# Reworking a helical minibinder against THAP domain containing protein 4

The target is THAP domain containing protein 4 from Cyclophyllidea; the sequence used may be one domain of it.

Target sequence: MADVHESMKRLSFLIGRWHGTGLGLLPHGPSFKYEEDLVIENIGQPNFAYSATSLIDGVTRHRESGFVKCHEGSQVLFCLADNLGTCSILLGTMETESKSTKIFLTSDSITRSPFNREPRVVEVVRDYKYDGEKLHLVVRLSTTRNSELSDHLQITYERKLN

Starting binder, the first working design: DEDAADDFLELLALFFGFDFGDNYDAVKKEAKKLLKKAKKKKDIILSSEELNEFFDAYEKYYRADAKKR

The predicted pose of the binder on its target:
């Protein structure tokens, strides 16, 4: 029941449980559907706890967890680790216009388990847009196999009522 | 089509937790079958049936490899 820390108040719209439906995208081929449960929690600190679980056809396929921070009102940090041995610092900015908020993040650092196979993620962009009701995300990445940034995931989250 | 199968497997490995290991070439053949079937059907989005056929084939290669060890 802790109050939202003052530094995090502008990100309060993220707090809650979200269910997303989205697409895995290929440069030259069909997409495929996936779902994601996203949970962002106020923990009484100048950060929020973050967890996301991705599913294909009802089977859990990916998990990432970490923390979200905000500095100086508009600088946003995601500190994430996933179940594949990748840890990332994503940094960027938040902009609010009218009733929508955009958060644009780029990878500041990506650290990988030495046991991970090629190809490796080189650069990540996360482009979030909250439209006052739904949260939209496009994930772009480049890899050691494909050096150009390209859209890989797009997903729209709806707030879960319970 | 060769690149499309690699793109598909890459996305699965990077975001959806798939690990193909020594079975990569075998799984890639299954991915090519999936993508060829989707192309013939002109699917813009892979159907659950198509995906489940691929996942079933992937599971069989994974189990077969585990038994050889």
């Amino acid at each position: 029941m802790a109050d939202v820390h003052e530094s995090m108040k502008r990100l309060s719209f993220l707090i809650g449980r979200w269910h997303g439906t989205g697409l895995g995208l290929l440069p030259h081929g069909p997409s495929f559907k996936y779902e994601e449960d996203l949970v962002i929690e106020n923990i009484g600190q100048p950060n929020f706890a973050y967890s996301a679980t991705s599913l294909i056809d009802g089977v859990t396929r990916h998990r990432e967890s970490g923390f979200v921070k905000c500095h100086e009102g508009s600088q946003v940090l995601f500190c994430l680790a996933d179940n594949l041995g990748t840890c990332s610092i994503l940094l960027g900015t938040m902009e609010t216009e009218s009733k929508s908020t955009k958060i644009f993040l780029t990878s500041d650092s990506i650290t990988r388990s030495p046991f991970n196979r090629e190809p490796r993620v080189v650069e990540v962009v996360r482009d979030y847009k909250y439209d006052g009701e739904k949260l939209h995300l496009v994930v772009r990445l480049s890899t050691t196999r494909n050096s150009e940034l390209s859209d890989h995931l797009q997903i729209t989250y709806e707030r879960k009522l319970n | 089509d060769e690149d499309a199968a690699d793109d598909f497997l890459e996305l699965l490995a990077l975001f959806f937790g798939f690990d193909f290991g020594d079975n990569y070439d075998a799984v890639k053949k299954e991915a090519k079958k999936l993508l060829k079937k989707a192309k013939k059907k002109k699917d813009i989005i892979l159907s659950s049936e198509e995906l489940n056929e691929f996942f079933d084939a992937y599971e069989k290669y994974y189990r077969a490899d585990a038994k050889k060890r």

Every structure and every effect on binding described here is computed by a model; none has been measured in an experiment.

## Helix 3 and the loop before it

The first round places arginine in place of Leu51, near the start of the binder's third helix. Leu51 rests against the target's Phe32, a strand residue. Relative to the working design, this substitution is predicted to make the interaction with the target neither stronger nor weaker, so the working design stays as it is. In the model, Arg51 gives up Phe32 and forms a salt bridge with the target's Asp57, while the neighboring binder residue Asn52 loses its hydrogen bond to that same aspartate. A likely reading is that the new charge pairing roughly pays for the lost hydrophobic contact.

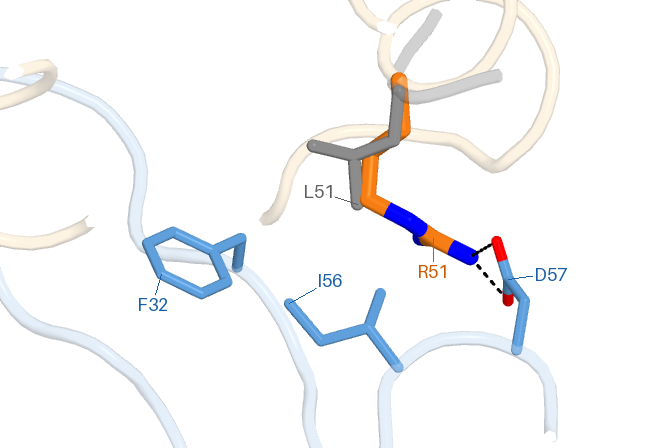
Arginine in place of Leu51, near the target's Phe32, Ile56 and Asp57, with the old side chain in gray, the new one in orange and the target's residues in blue. In every panel, a dashed line is a polar contact in that particular model; a bond that most other predictions lack is treated as absent in the text.

The next round turns to the loop that leads into this helix and tests glutamate in place of Leu46. The leucine side chain sits against the target's Pro30 and Phe32, and the residue's backbone hydrogen-bonds with the backbone of the target's Ser31. Of the two, the working design and the glutamate variant, the better predicted binder is the working design, by a large margin, and it is kept. Glu46 holds no lasting contact with the target. The backbone pairing with Ser31 passes to the binder's Asp43, and Leu51 loses its contact with Phe32. Probably a charged side chain is a poor match for the hydrophobic surface of Pro30 and Phe32.

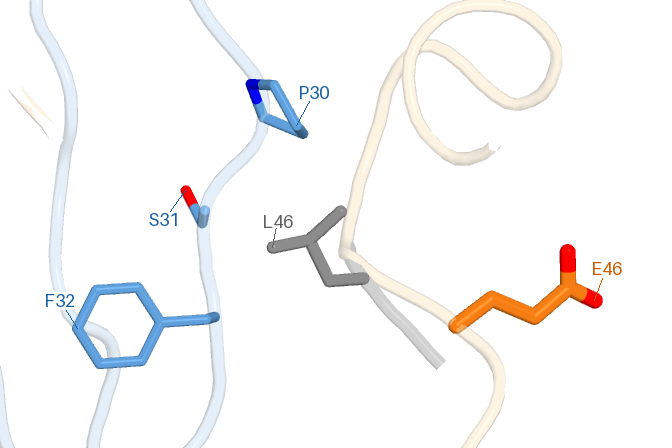
Glutamate in place of Leu46, shown with the target's Pro30, Ser31 and Phe32.

## The start of helix 1

This round makes a small change near the beginning of the first helix: glutamate in place of Asp6. Asp6 has only a marginal contact with the target's Arg145, a loop residue. With glutamate here, the predicted affinity of the binder for the target stays about where it was, and the substitution is not carried forward. The longer acid does reach Arg145 and forms a salt bridge. The binder's Asp7 and Glu10 already pair with that arginine, which may be why another negative partner adds little.

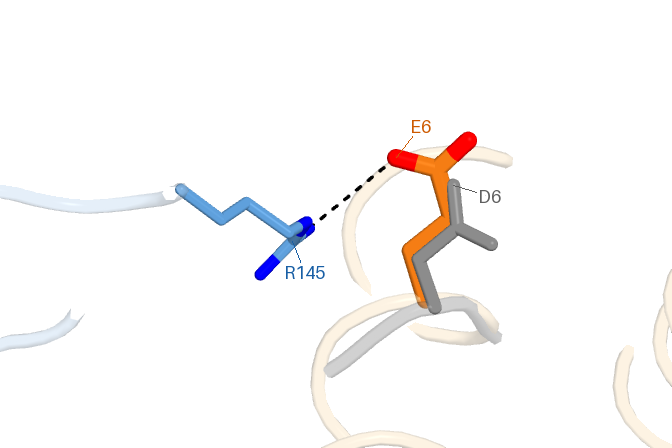
Glutamate in place of Asp6, shown with the target's Arg145.

One residue along, tyrosine is tried in place of Asp7. The aspartate lies against the target's Pro27, forms a salt bridge with Arg145 and hydrogen-bonds to Asn146. The modeled complex suggests that tyrosine, versus the working design, plainly loosens binding to the target, and Asp7 is retained. Tyr7 keeps Pro27 and adds the target's His152, but both polar links are gone, and the binder's Glu10 also loses its salt bridge with Arg145. The likely cost is the negative charge, which a neutral aromatic ring cannot replace beside an arginine.

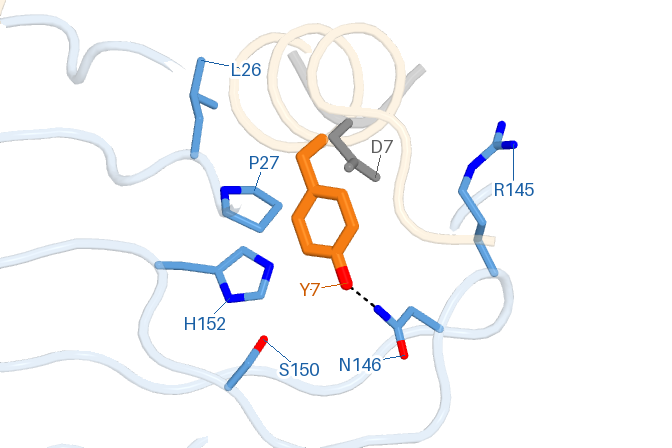
Tyrosine in place of Asp7, shown with the target's Leu26, Pro27, Arg145, Asn146, Ser150 and His152.

The next round returns to position 6, now with glutamine in place of Asp6, whose contact with Arg145 is slight. If the binder is given this glutamine, it will likely bind the target about as well as before; the working design does not change. Gln6 lies against Arg145 without a salt bridge, and the binder's Glu10 no longer packs against the target's Thr143. As with glutamate, the small effect may reflect how well Asp7 and Glu10 already serve Arg145.

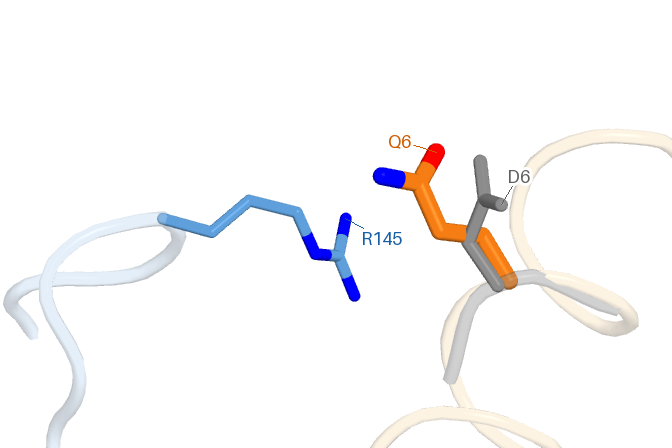
Glutamine in place of Asp6, shown with the target's Arg145.

## The far end of helix 1 and the loop at Ile45

Phe16 lies at the end of the binder's first helix, among the target's Phe32, Tyr34, Ser54, Ile56, Arg61 and Leu153, all strand residues. This round puts tyrosine in place of Phe16, which amounts to adding one hydroxyl group. Relative to the working design, the substitution is predicted to make the interaction with the target much weaker, and it is dropped. Tyr16 keeps most of the phenylalanine's neighbors but loses Leu153, and the binder's Leu12 loses Phe32. These losses look modest beside the size of the effect; a polar hydroxyl in a largely hydrophobic setting is a plausible cause.

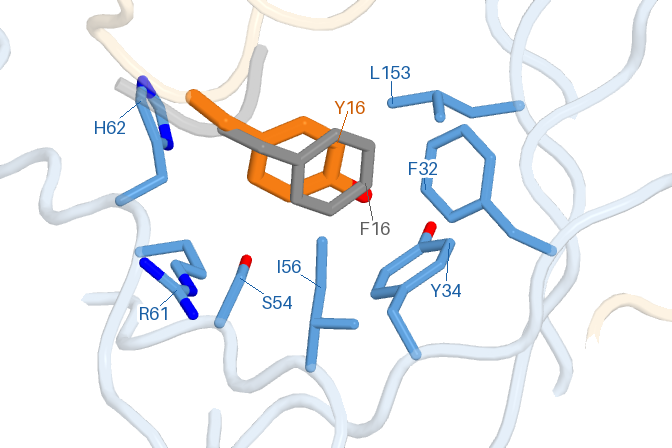
Tyrosine in place of Phe16, shown with the target's Phe32, Tyr34, Ser54, Ile56, Arg61, His62 and Leu153.

Also on the first helix, Leu14 packs against the target's Val121. Here phenylalanine is introduced in place of Leu14. Of the two, the working design and the phenylalanine variant, neither is predicted to be clearly the better binder, so the leucine remains. The larger ring reaches Pro119, Leu141 and Thr143 as well as Val121. In exchange, the binder's Glu10 loses both its hydrogen bond to Thr143 and its packing there, and Leu12 loses Phe32. The added hydrophobic contact is perhaps offset by these losses nearby.

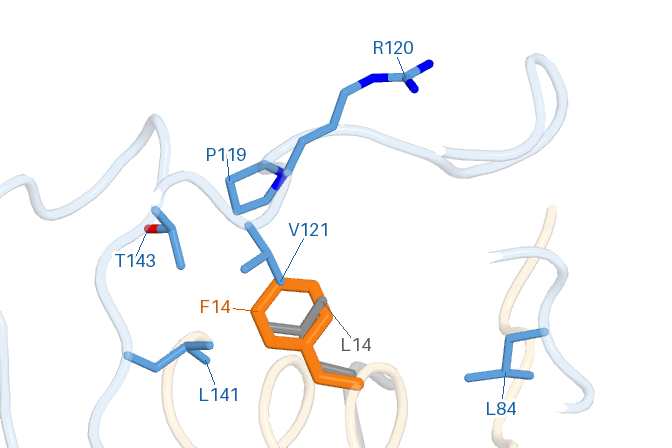
Phenylalanine in place of Leu14, shown with the target's Leu84, Pro119, Arg120, Val121, Leu141 and Thr143.

The loop between the second and third helices supplies Ile45, which rests on the target's Leu23 and Lys33. The substitution is phenylalanine in place of Ile45. With it, the predicted affinity of the binder for the target falls sharply, and the working design stands. Phe45 still meets Leu23 but not Lys33. The ring is probably too bulky for this spot, although one lost contact does not by itself explain so large a drop.

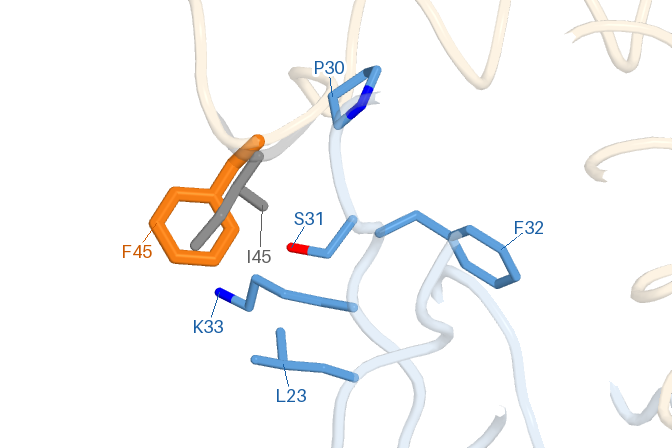
Phenylalanine in place of Ile45, shown with the target's Leu23, Pro30, Ser31, Phe32 and Lys33.

Position 16 comes up again, this time with methionine in place of Phe16, which still has the target neighbors described above. The modeled complex suggests that methionine, versus the working design, loosens binding to the target, and the phenylalanine is kept. Met16 remains against Phe32, Tyr34, Ile56 and Arg61 but loses Ser54 and Leu153. Methionine is hydrophobic but flexible and not aromatic, so it likely fills the place of a ring less well.

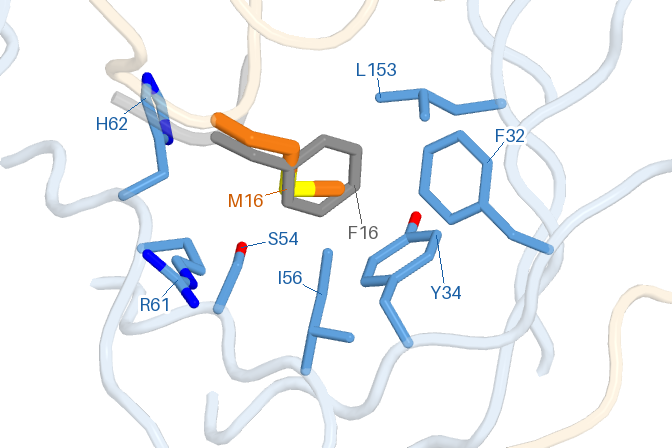
Methionine in place of Phe16, shown with the target's Phe32, Tyr34, Ser54, Ile56, Arg61, His62 and Leu153.

## Phe15 and Phe16, side by side

Phe15 packs against the target's Val139, Leu141 and Leu153. This round introduces glutamine in place of Phe15, a polar side chain for an aromatic one. If the binder is given this glutamine, it will likely bind the target better, and the substitution is carried forward into a new working design. Gln15 keeps Leu141 and Leu153 but gives up Val139. Nearby, the binder's Glu10 packs on Arg145 and Leu14 on Thr143, while Asn52 loses its hydrogen bond to Asp57. This mixture of gains and losses does not clearly explain the improvement.

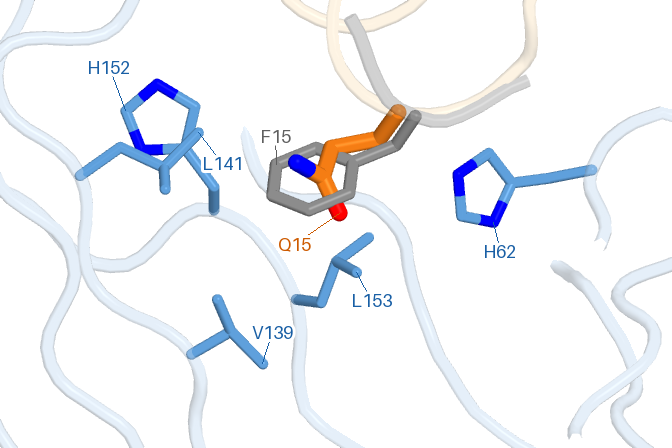
Glutamine in place of Phe15, shown with the target's His62, Val139, Leu141, His152 and Leu153.

With Gln15 in place, serine is tested in place of Phe16. In this working design the phenylalanine packs against the target's Phe32, Tyr34, Ile56, Arg61 and Leu153. Relative to the working design, the serine is predicted to make the interaction with the target far weaker, and it is rejected. Ser16 touches only Arg61, and the binder's Asp19 loses its salt bridge with the target's Arg117. A small polar side chain probably leaves much of the phenylalanine's space unfilled.

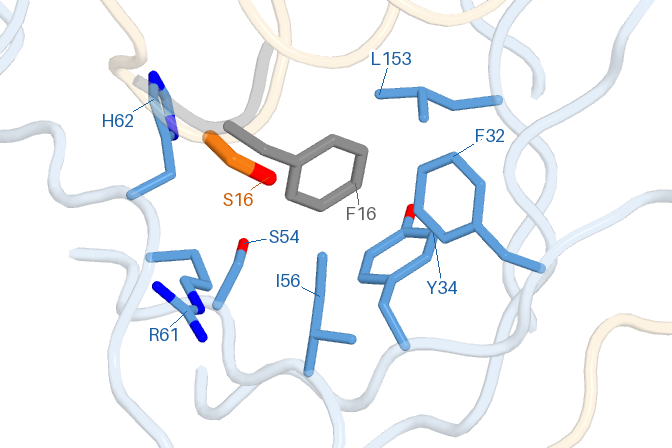
Serine in place of Phe16, shown with the target's Phe32, Tyr34, Ser54, Ile56, Arg61, His62 and Leu153.

The same position then receives leucine in place of Phe16, a change that stays hydrophobic but removes the ring from among the same target residues. Of the two, the working design and the leucine variant, the better predicted binder is the working design, again by a large margin, and Phe16 stays. Leu16 holds on to Phe32 and Tyr34 only, and Asp19 again loses its link to Arg117. Hydrophobic character alone seems not to be enough here; the size of the aromatic ring likely matters too.

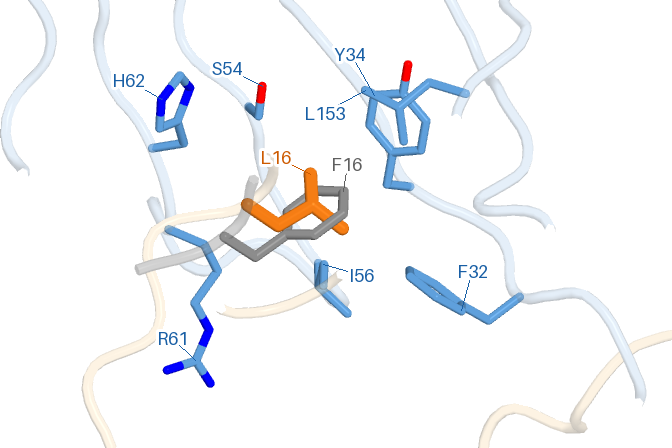
Leucine in place of Phe16, shown with the target's Phe32, Tyr34, Ser54, Ile56, Arg61, His62 and Leu153.

## Asp7 and Phe55

Back at the start of the first helix, glutamine is tried in place of Asp7, which still packs on the target's Pro27, pairs with Arg145 and hydrogen-bonds to Asn146. With glutamine, the predicted affinity of the binder for the target falls, and the aspartate is retained. Gln7 keeps only Pro27. Since glutamine is polar but uncharged, the result fits the inference drawn from tyrosine: the negative charge facing Arg145 is probably what counts.

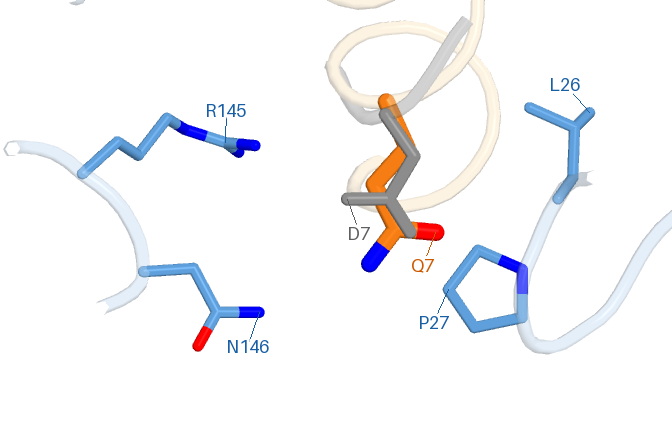
Glutamine in place of Asp7, shown with the target's Leu26, Pro27, Arg145 and Asn146.

On the third helix, Phe55 packs against the target's Ile56. The substitution is isoleucine in place of Phe55. The modeled complex suggests that isoleucine, versus the working design, tightens binding to the target, and it joins Gln15 in the working design. Ile55 itself makes only slight contact with Ile56 and Arg61, while the binder's Asn52 regains its hydrogen bond to Asp57. That bond may contribute, but the contacts leave much of the gain unexplained.

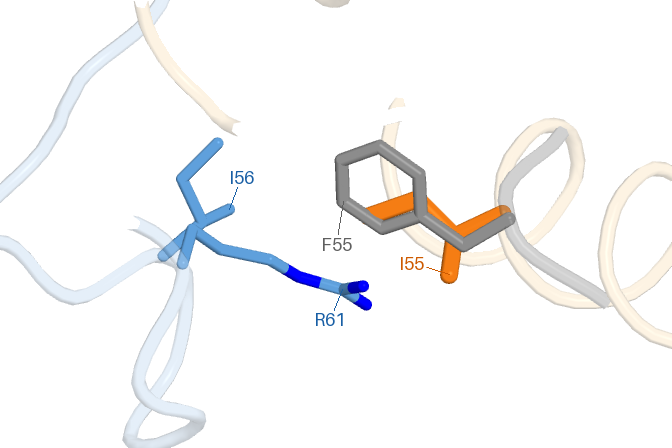
Isoleucine in place of Phe55, shown with the target's Ile56 and Arg61.

## Small changes in side-chain size

This round trims a side chain slightly, with valine in place of Ile45, the loop residue resting on the target's Leu23 and Lys33. If the binder is given this valine, it will likely bind the target no differently, and the isoleucine stays. Val45 keeps both neighbors. The two side chains are similar in shape and hydrophobicity, which probably accounts for the result.

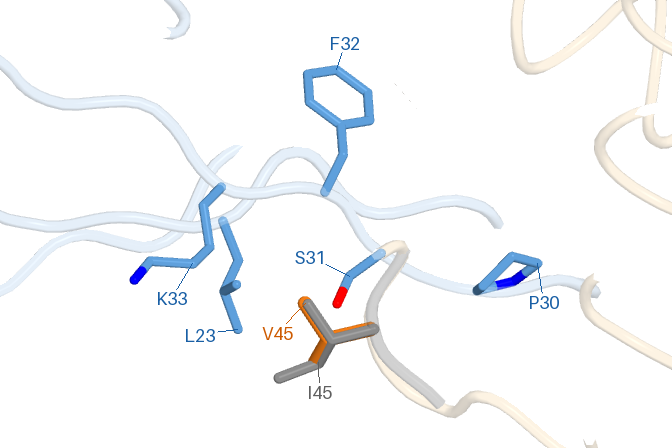
Valine in place of Ile45, shown with the target's Leu23, Pro30, Ser31, Phe32 and Lys33.

On the first helix, leucine is placed in place of Phe8, which packs against the target's Leu26 and Phe32. Relative to the working design, the substitution is predicted to make the interaction with the target neither stronger nor weaker, and Phe8 remains. Leu8 meets the same residues, so a hydrophobic side chain appears to suffice here without a ring.

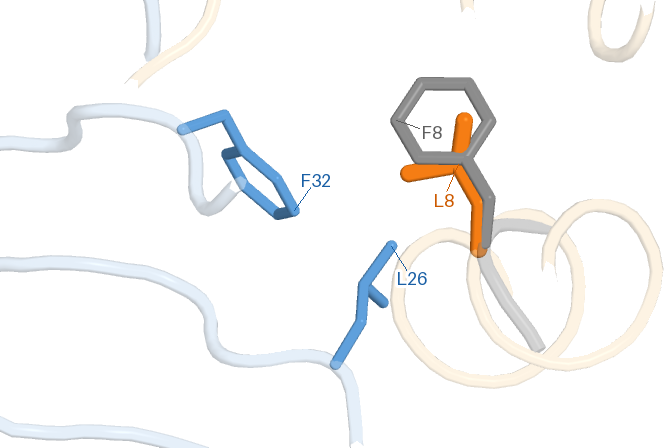
Leucine in place of Phe8, shown with the target's Leu26 and Phe32.

Further along that helix, glycine is introduced in place of Ala13, which has only a faint contact with the target's Leu84. Of the two, the working design and the glycine variant, neither is predicted to be the better binder, and the alanine is kept. The faint contact persists. Alanine offers so small a side chain that removing it probably costs the interface little.

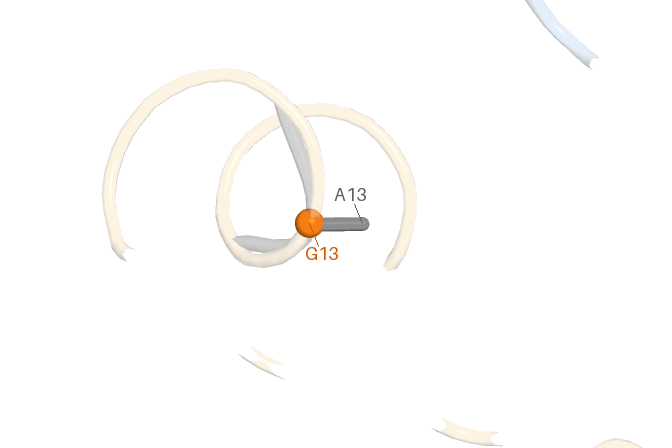
Glycine in place of Ala13, with no target residue close enough to be drawn.

## The resulting design

The best design overall carries glutamine in place of Phe15 and isoleucine in place of Phe55. It is predicted to bind better than the starting binder, and its modeled interface is confident. Phe16 keeps its place among the target's strand residues, Asp7 and Glu10 both pair with Arg145, and the binder's Glu59 forms a salt bridge with Arg61 that is absent from the starting model.

Final binder sequence: DEDAADDFLELLALQFGFDFGDNYDAVKKEAKKLLKKAKKKKDIILSSEELNEFIDAYEKYYRADAKKR

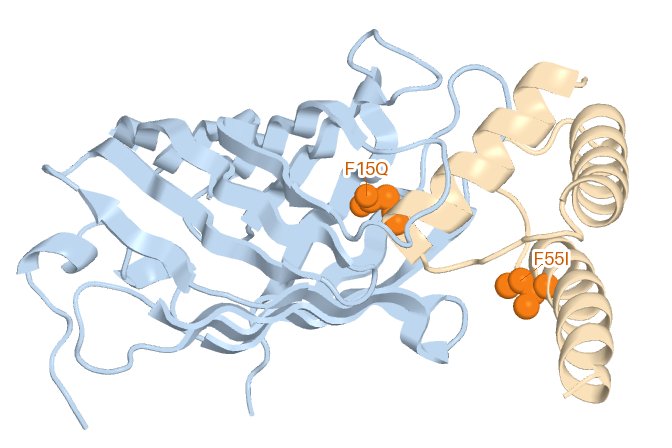
The whole final complex, with the target in pale blue, the binder in pale orange and the side chains that differ from the start as orange spheres.

## What this target wants from a binder

The predictions favor a phenylalanine at position 16, against the target's Phe32, Tyr34, Ile56, Arg61 and Leu153. Tyrosine, methionine, serine and leucine all weaken predicted binding there, so both the ring and its lack of a polar group seem to matter. At position 7 they favor an acid facing Arg145; neutral replacements are best avoided, whether aromatic or polar. Extra reach toward Arg145 from position 6 brings no clear benefit.

In the loop before the third helix, the predictions favor a hydrophobic residue at position 46, against Pro30 and Phe32, and warn against glutamate. Position 45 suits a branched side chain of modest size, isoleucine or valine, rather than phenylalanine. Position 8 accepts either phenylalanine or leucine.

Large hydrophobic side chains are not favored everywhere. Glutamine at position 15 and isoleucine at position 55 each improve predicted binding over phenylalanine, for reasons the contacts leave open, and a larger ring at position 14 brings no clear gain. Position 51 tolerates either leucine against Phe32 or arginine paired with Asp57. The broad lesson is to protect the aromatic anchor at position 16 and the acid at position 7, keep the loop hydrophobic and compact, and test whether other phenylalanines are really needed.